The target is a JAB domain-containing protein from Bacteroidia.

Target sequence: MSMVDYTIEVTIEAVDALNSMRQISGNENGGILLGSEINEKYYRINRASEPCILIDRSSKCGCTRNANKANEIIKREFESSNRTRFYLGEWHTHPEDNPTPSTVDISSIHDVFYKSEIVIDGVFLAIVGRKSIFWGFYEGTQMHNIDVIMI

Starting minibinder sequence: MTKEEAKEKLAEIADAVREIVKDATPEQKEAAWKYVFGGGNPADGAYKPESIKPFKSELKKLRYELVKVLEAMNQ

Co-folded model of the target and the binder:
């Protein structure tokens, strides 16, 4: 499958929010990405939420708490945008300069795709490193590295 | 777009959803409605991808129209 026909816009506001989360030291942070599917194969990521996702590979309770807090933010953003901002995916931080997703990262997004009620045909992933952001889109079979257009 | 024009467009979209799923099960009708008009919030509980699969292409086009109308109202 090819992403070449896709147009993925990310607002400066969303990028600034992601960069403000940048991990210099300490534990990883994670949250959600919000925006809309403007048209077929055309997405706009408007917002990155505050931290709301536990980055802990071993916790069953963490998964449940992450879902509840993330769902509250999804509702908040949908309502405050007058029903135009939707859950699009997740962000988290890595301590390296130029991150790529680990197998754990991909497995986590796979679980979101298959176990959550998402409204678009995939799940976006933003991994914030010290020098760059990895952008990905998981469409159900693989994680695609994607190019984004900052607007 | 005027408020009155937007209300007419929203009503047309709602009618189109109802027509698309007129012969569907109650569960499918609820899922279709939430897919187009809801925020995709898992806490709502009624939307399931499999439930709308037969209608998804048509419903998706209506959601594109809905977002366009709502964004125009916000300006």
């Amino acid at each position: 499958m090819s992403m070449v026909d896709y147009t993925i816009e990310v607002t400066i506001e969303a990028v600034d929010a992601l960069n403000s989360m940048r991990q210099i030291s300490g534990n990883e942070n994670g949250g959600i990405l919000l925006g809309s599917e403007i048209n077929e194969k055309y997405y706009r990521i408007n917002r990155a939420s505050e931290p709301c996702i536990l980055i802990d590979r071993s916790s069953k309770c963490g998964c449940t708490r992450n879902a509840n807090k993330a769902n509250e933010i999804i509702k908040r953003e949908f309502e405050s945008s007058n029903r135009t901002r939707f859950y699009l995916g997740e962000w988290h931080t890595h301590p390296e300069d130029n991150p790529t997703p680990s197998t754990v990262d991909i497995s986590s997004i796979h679980d979101v795709f298959y176990k959550s009620e998402i409204v678009i045909d995939g799940v976006f992933l933003a991994i914030v490193g010290r020098k760059s952001i990895f952008w990905g889109f998981y469409e159900g079979t693989q994680m695609h590295n994607i190019d984004v257009i900052m607007i | 777009m005027t408020k009155e024009e937007a209300k007419e467009k929203l009503a047309e979209i709602a009618d189109a959803v109802r027509e698309i799923v007129k012969d569907a099960t109650p569960e499918q009708k609820e899922a279709a409605w939430k897919y187009v008009f809801g925020g995709g919030n898992p806490a709502d509980g009624a939307y399931k991808p499999e439930s709308i699969k037969p209608f998804k292409s048509e419903l998706k086009k209506l959601r594109y129209e809905l977002v366009k109308v709502l964004e125009a109202m916000n300006q």

Every structure and binding outcome here is a computed prediction, not a measurement.

Judge the binder mutant with alanine in place of Tyr35, methionine in place of Lys56, serine in place of Arg63 and phenylalanine in place of Tyr64: does binding drop?

Prediction: Yes, sharply, and no reliable pose emerges. In the starting design, Lys56 and Arg63 form salt bridges with the target's Asp121 and Glu37 respectively, while Tyr64 hydrogen-bonds to its Glu37 and Glu40. Stripping away the charges and the hydroxyl plausibly weakens the hold on this acidic patch, though no single change can be blamed.

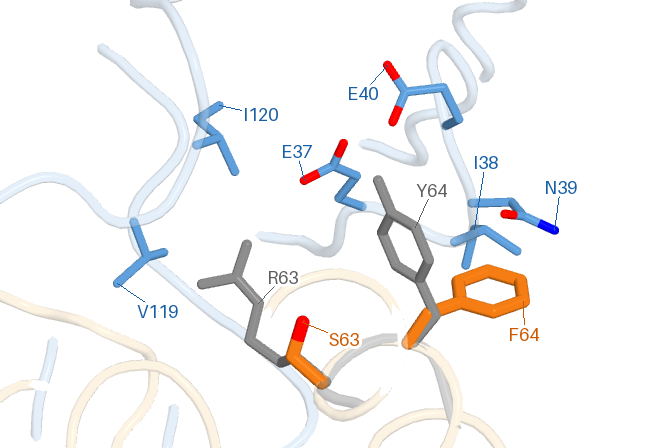
Phenylalanine in place of Tyr64 and serine in place of Arg63, overlaid on the earlier pose near target Glu37, Glu40 and Val119, with old side chains gray, new ones orange and target residues blue. Dashes in these pictures mark polar contacts in a single prediction; some don't hold up in repeat predictions, and the text doesn't count them.

What is the binding outcome of phenylalanine in place of Gly39, valine in place of Lys60, glutamate in place of Leu70 and glutamine in place of Asn74?

Prediction: A large reduction, with the binder's placement uncertain. Lys60, on the binder's third helix, pairs with the target's Glu37, Glu40 and Asp121, which valine cannot do. Leu70's packing against target Arg83 and Thr84 and Asn74's hydrogen bonds to target Ser81 and Asn82 may also suffer.

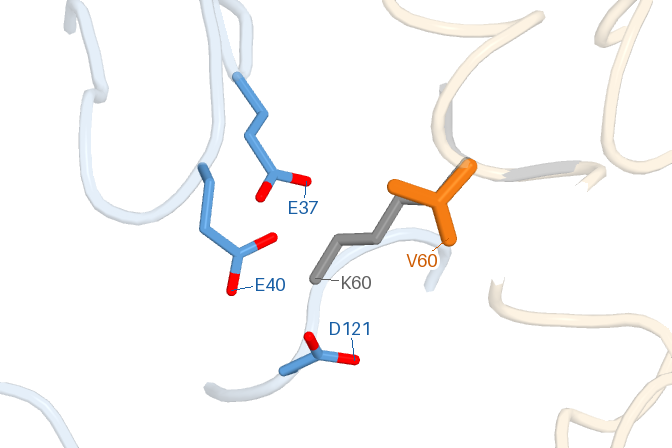
Valine in place of Lys60, overlaid on the earlier pose beside target Glu37, Glu40 and Asp121.

Will the target be bound less tightly with serine in place of Gly45, asparagine in place of Tyr47, arginine in place of Lys60 and methionine in place of Arg63?

Prediction: Yes, far less tightly, and without a dependable pose. Position 60 stays positive, but methionine cannot reproduce Arg63's salt bridge, and asparagine may be too short for Tyr47's hydrogen bond to the backbone of target Ile118. The effects cannot be separated here.

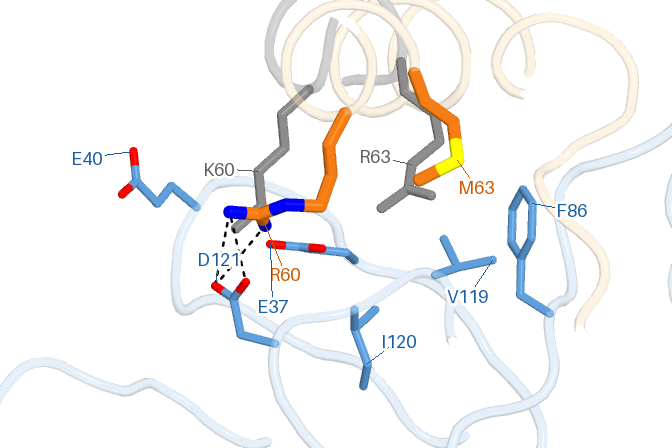
Arginine in place of Lys60 and methionine in place of Arg63, near target Glu37, Val119 and Asp121.

Does tryptophan in place of Lys60 undermine what the running best does well?

Prediction: Yes, severely, leaving no trustworthy pose. A bulky, neutral ring seems a poor substitute for a flexible amine among the target's carboxylates.

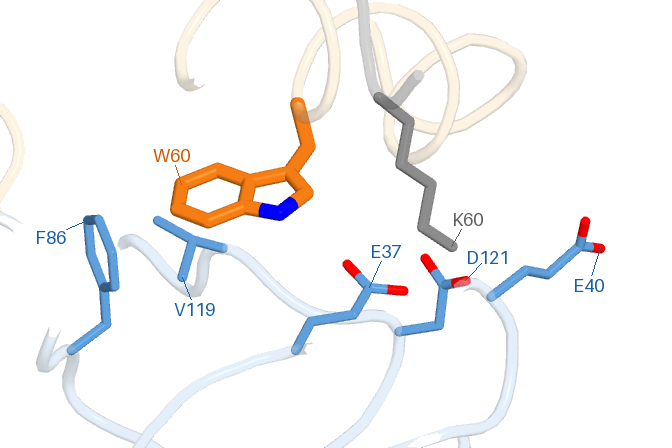
Tryptophan in place of Lys60, with target Glu37, Glu40, Phe86 and Asp121.

Judge the mutant with alanine in place of Lys60: does binding drop?

Prediction: Yes, it drops. The salt bridges go, and alanine makes no lasting contact with the target. Since a small residue also costs binding, bulk alone is unlikely to explain the tryptophan result.

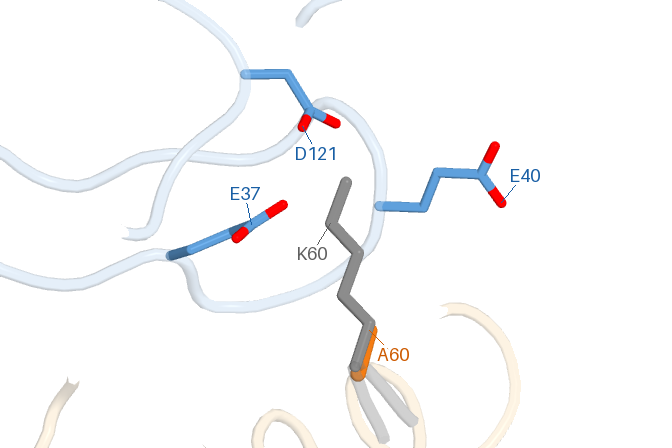
Alanine in place of Lys60, with target Glu37, Glu40 and Asp121.

What is the binding outcome of aspartate in place of Glu71?

Prediction: A large reduction, with no convincing pose. The binder's Glu71 rests against target Thr84. Aspartate keeps the charge but is shorter and less suited to a helix, which may matter, although this modest contact hardly explains so big a loss.

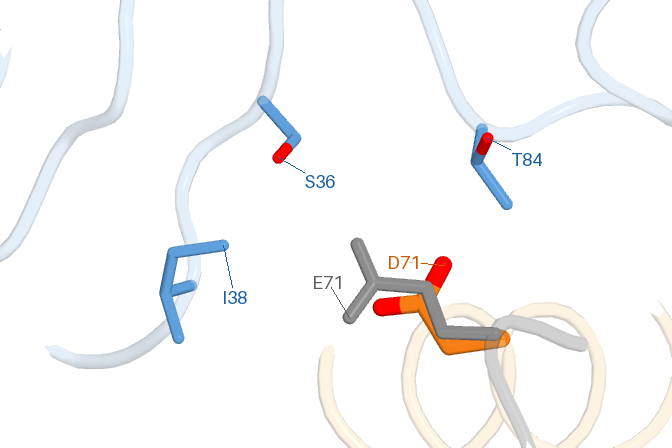
Aspartate in place of Glu71, with target Ser36, Ile38 and Thr84.

Will the target be bound less tightly with valine in place of Pro42, isoleucine in place of Ala43, glycine in place of Ala46 and lysine in place of Leu70?

Prediction: Yes, less tightly. The binder's loop actually engages more: Val42 lies against target Ile74 and Tyr87, and Ile43 against target Arg65 and Val112. However, binder Asn41 loses its hydrogen bond to the backbone of target Asn71, and position 70 trades target Arg83 for Asn82. The contacts leave the net loss unexplained.

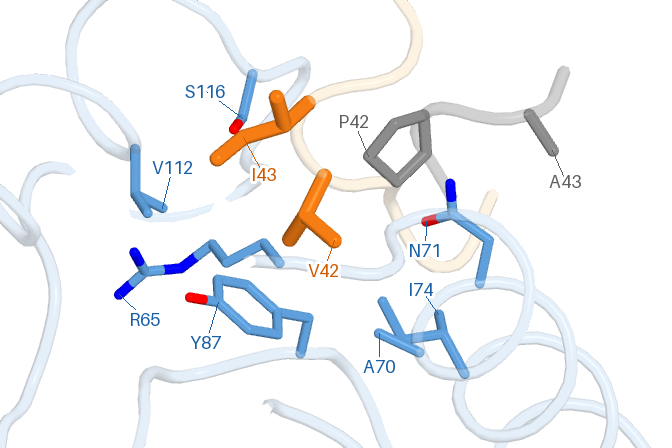
Valine in place of Pro42 and isoleucine in place of Ala43, with the old binder overlaid on the new pose near target Arg65, Ile74, Tyr87 and Val112.

Does valine in place of Lys60, on its own, undermine the running best?

Prediction: Yes, badly, and the complex cannot be modelled with confidence. Short, branched and uncharged, valine offers the acidic patch nothing. This change could by itself account for the second mutant's decline.

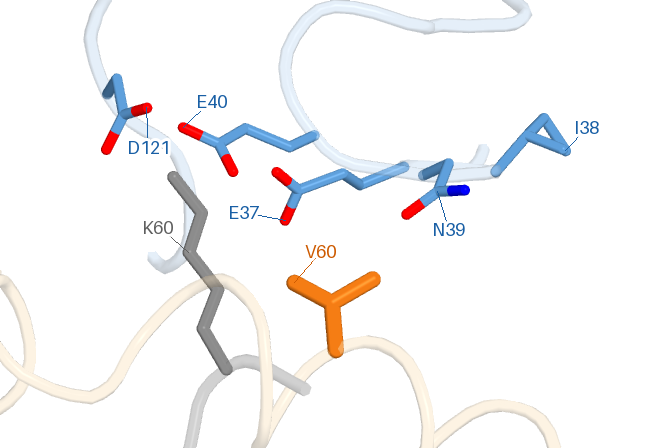
Valine in place of Lys60, with target Glu37, Glu40 and Asp121.

Judge the mutant with only arginine in place of Lys60: does binding drop?

Prediction: Yes, it drops, and the pose is uncertain. Positive charge alone appears insufficient. Lysine's compact amine may fit among the target's acids in a way that arginine's broad, flat tip cannot.

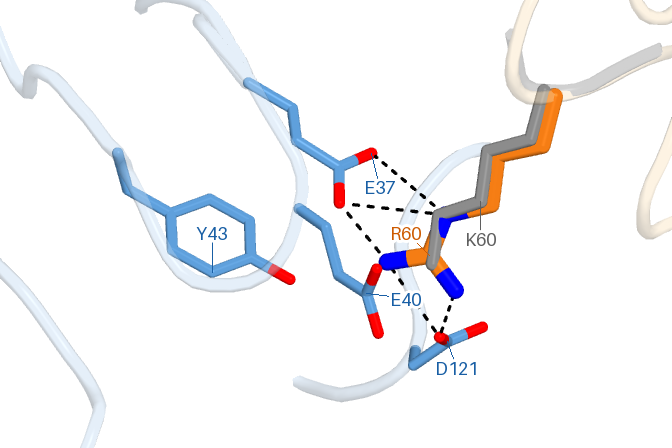
Arginine in place of Lys60, with target Glu37, Glu40, Tyr43 and Asp121.

What is the binding outcome of histidine in place of Arg63?

Prediction: A large reduction, with no settled pose. Besides pairing with target Glu37, Arg63 lies against target Val119 and hydrogen-bonds to its backbone. Histidine, shorter and mostly neutral, probably cannot span both sites.

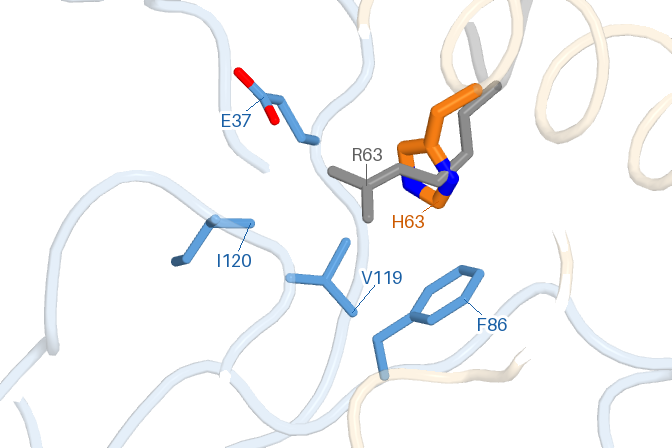
Histidine in place of Arg63, with target Glu37, Phe86, Val119 and Ile120.

Will the target be bound less tightly with phenylalanine in place of Tyr35?

Prediction: No, more tightly. Tyr35, on the binder's second helix, only grazes target Val119, whereas phenylalanine packs against it, as binder Tyr47 now does too. Removing the hydroxyl probably lets the ring settle onto this nonpolar side chain. The mutant becomes the running best.

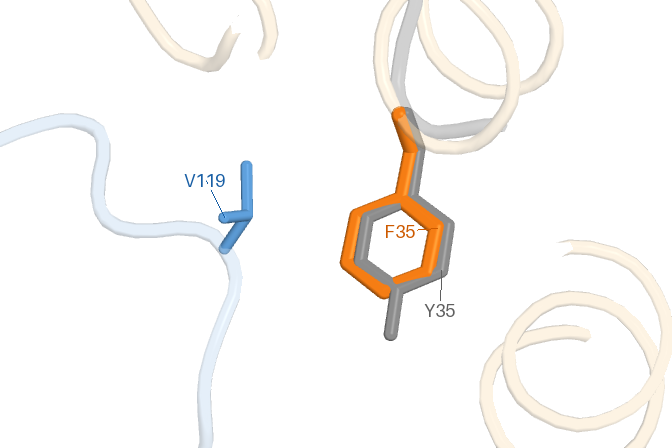
Phenylalanine in place of Tyr35, beside target Val119.

Does asparagine in place of Pro42 undermine the running best?

Prediction: No, it keeps pace. In the running best, Pro42 leans on target Asn71. Asparagine finds no stable partner, and binder Tyr47 leaves target Val119, suggesting that neither contact is essential. The change is not kept.

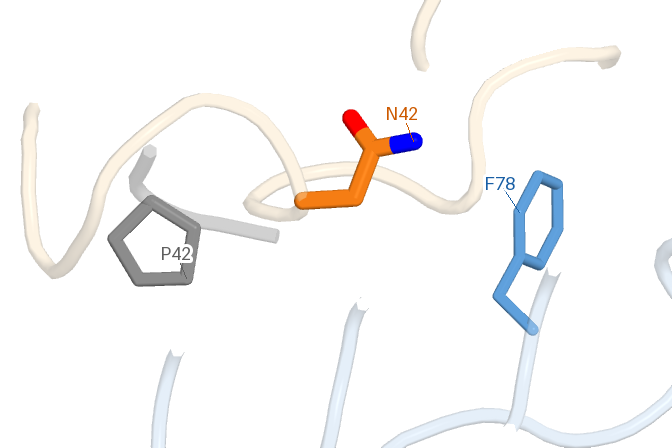
Asparagine in place of Pro42, with the old binder overlaid on the new pose and target Phe78 drawn.

Judge the mutant with methionine in place of Phe37, alanine in place of Gly38, threonine in place of Ser51 and glutamate in place of Lys68: does binding drop?

Prediction: Yes, steeply, with no credible pose. Binder Phe37 has a backbone hydrogen bond to target Arg83, and Gly38 brushes target Phe78 and Phe86; the other two positions stay clear of the target. The turn out of the second helix may be disturbed, but the cause is not isolated.

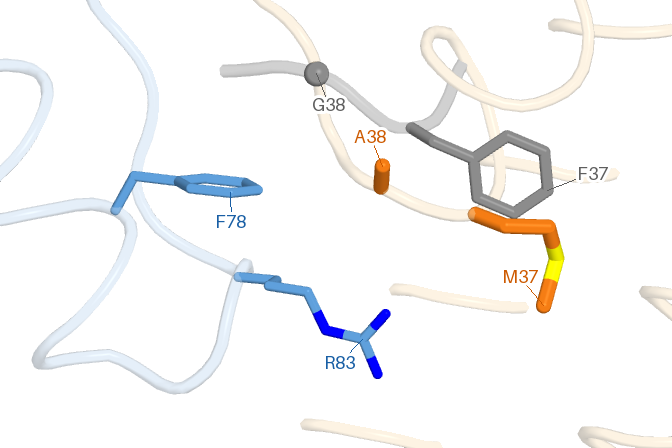
Methionine in place of Phe37 and alanine in place of Gly38, near target Phe78 and Arg83.

What is the binding outcome of proline in place of Gly39?

Prediction: A reduction. Locally proline gains, packing against target Ile74 and Phe78, which glycine only skims, and forming a backbone hydrogen bond with target Tyr87. Elsewhere, binder Lys60 loses target Glu40, Arg63 loses target Glu37, and Tyr47 leaves target Val119. The stiffer loop may shift the binder at the expense of its salt bridges.

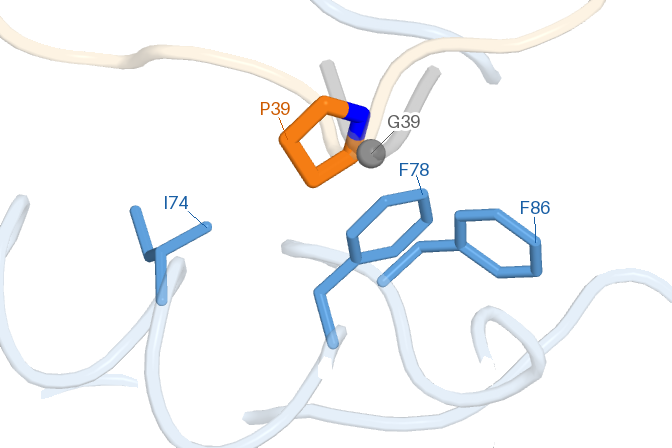
Proline in place of Gly39, with target Ile74, Phe78 and Phe86.

Will the target be bound less tightly with isoleucine in place of Leu10, proline in place of Gly39, leucine in place of Ala43 and isoleucine in place of Tyr64?

Prediction: No, more tightly. Pro39 meets target Phe78, Leu43 comes just within reach of target Asn71 and Ser116, and Ile10 lies away from the interface. Ile64 gives up tyrosine's hydrogen bonds but still packs against target Glu37 and Asn39, so those bonds seem dispensable here. Binder Asn41 gains a backbone hydrogen bond with target Glu117, and Lys60 nestles against target Asp121. Proline alone was unfavorable, so the gain apparently needs at least one companion change. All four carry forward in the new running best.

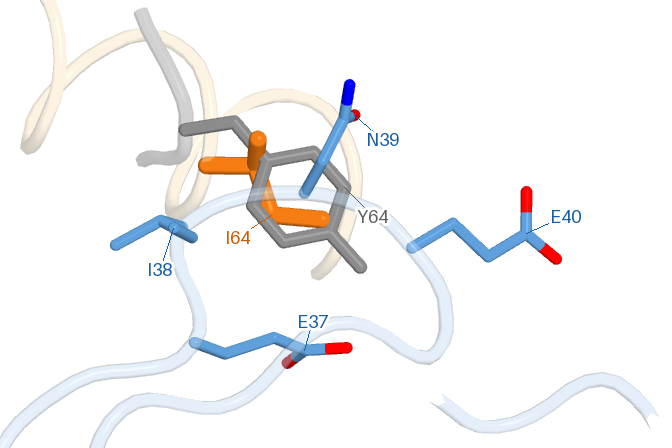
Isoleucine in place of Tyr64, with target Glu37, Ile38, Asn39 and Glu40.

Does methionine in place of Glu71 undermine the running best?

Prediction: No, it keeps pace. Methionine retains the contact with target Thr84 and reaches target Ile38, while binder Lys60 loses its packing against target Asp121. Taken with the aspartate result, this suggests that length or helix preference matters more than charge. Glu71 stays.

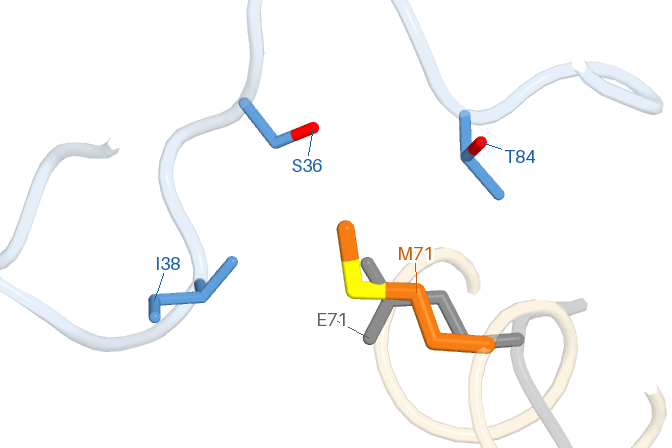
Methionine in place of Glu71, with target Ser36, Ile38 and Thr84.

Judge the mutant with glycine in place of Pro39, glutamine in place of Pro42, alanine in place of Gly45 and isoleucine in place of Val69: does binding drop?

Prediction: No, it holds steady. Binder Gln42 takes over from Asn41 the backbone hydrogen bond with target Glu117, and Ala45 forms one with target Lys115. Position 39 loosens its hold on target Phe78, so gains and losses may cancel. The running best stands.

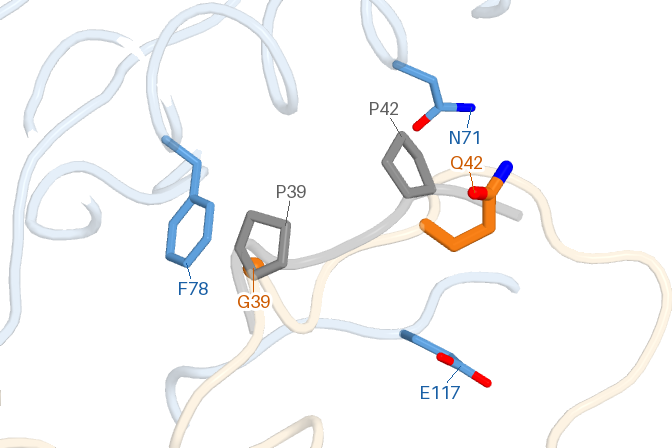
Glutamine in place of Pro42 and glycine in place of Pro39, with the old binder overlaid on the new pose near target Asn71, Phe78 and Glu117.

What is the binding outcome of arginine in place of Phe37, alanine in place of Pro39, valine in place of Leu43 and isoleucine in place of Leu70?

Prediction: A large reduction. Ala39 and Val43 gain backbone hydrogen bonds with target Tyr87 and Ser116 respectively, so the contacts offer little explanation. Arg37 does bring a positive charge near target Arg83, and Ile70 slips from that residue toward target Asn82, but neither change is tested alone.

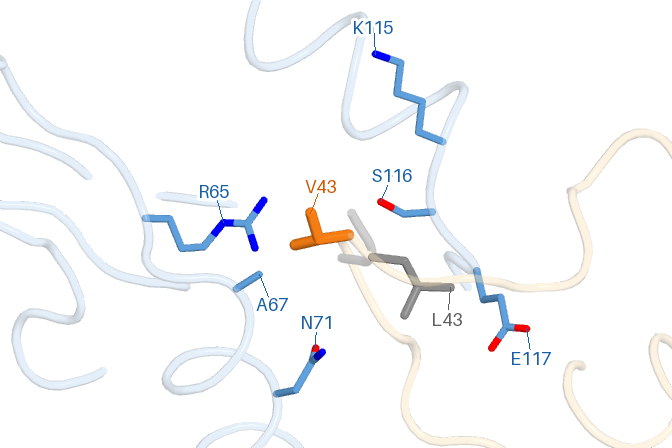
Valine in place of Leu43, with target Asn71, Lys115, Ser116 and Glu117.

Will the target be bound less tightly with asparagine in place of Pro42, now in the running best that carries Pro39 and Leu43?

Prediction: No, more tightly. Where proline only grazes the target, Asn42 hydrogen-bonds through its backbone to target Asn71 and Glu117 and packs against the latter. Binder Asn41 and Leu43 close in on target Asn71, although Asn41 gives up its own bond to Glu117 and Arg63 its bond to target Val119. Unlike proline, asparagine has a backbone NH to donate. The same change was neutral earlier, so its benefit seems to depend on the intervening changes. It is kept.

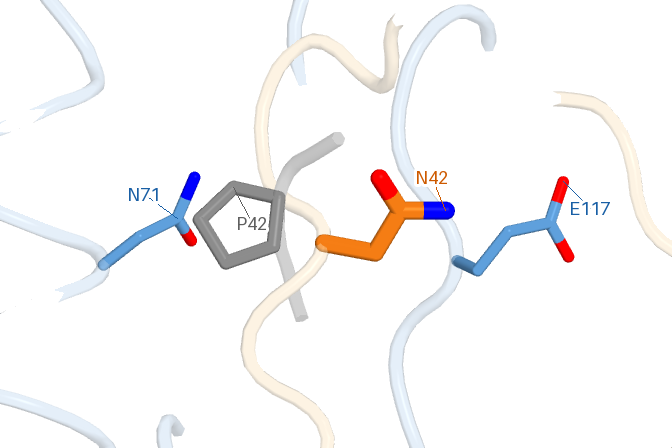
Asparagine in place of Pro42, with the old binder overlaid on the new pose beside target Asn71 and Glu117.

This last mutant is the best overall, with a confidently modelled interface and far better predicted binding than the start. It carries Ile10, Phe35, Pro39, Asn42, Leu43 and Ile64.

Final sequence: MTKEEAKEKIAEIADAVREIVKDATPEQKEAAWKFVFGPGNNLDGAYKPESIKPFKSELKKLRIELVKVLEAMNQ

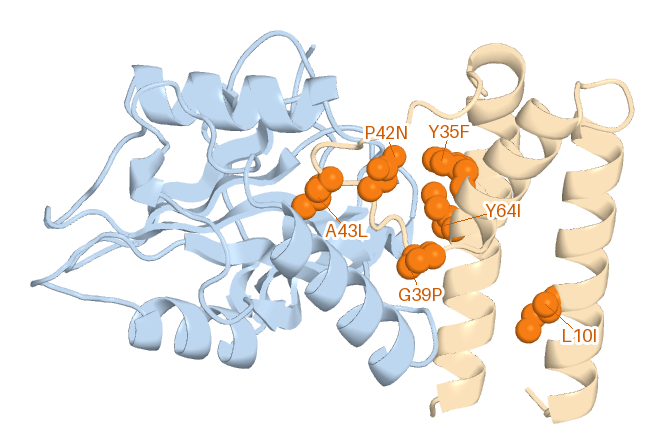
The final complex, with the target pale blue, the binder pale orange and the side chains that differ from the start as orange spheres.

For this target, the predictions favor lysine at binder position 60, facing target Glu37 and Asp121, and arginine at 63, which ends up lying against target Phe86 and Val119. Along the same helix, binder Ile64 suffices against target Glu37 and Asn39, while Val67, Leu70 and a long side chain at 71 cover target Arg83, Thr84 and Phe86. Binder Asn74 hydrogen-bonds to target Ser81 and Asn82.

They also favor phenylalanine at binder position 35 against target Val119, and a loop that combines packing with backbone hydrogen bonds. Binder Pro39 sits on target Phe78, Asn41 and Leu43 on target Asn71 and Ile74, and residues 42, 44 and 45 bond to the target's stretch from Lys115 to Glu117.

The predictions argue against replacing binder Lys60, even with arginine, and against histidine at 63, aspartate at 71 or proline at 39 without supporting changes. Extra loop contacts are best judged by what happens across the whole interface, since several mutants gain them and are still predicted to bind less well.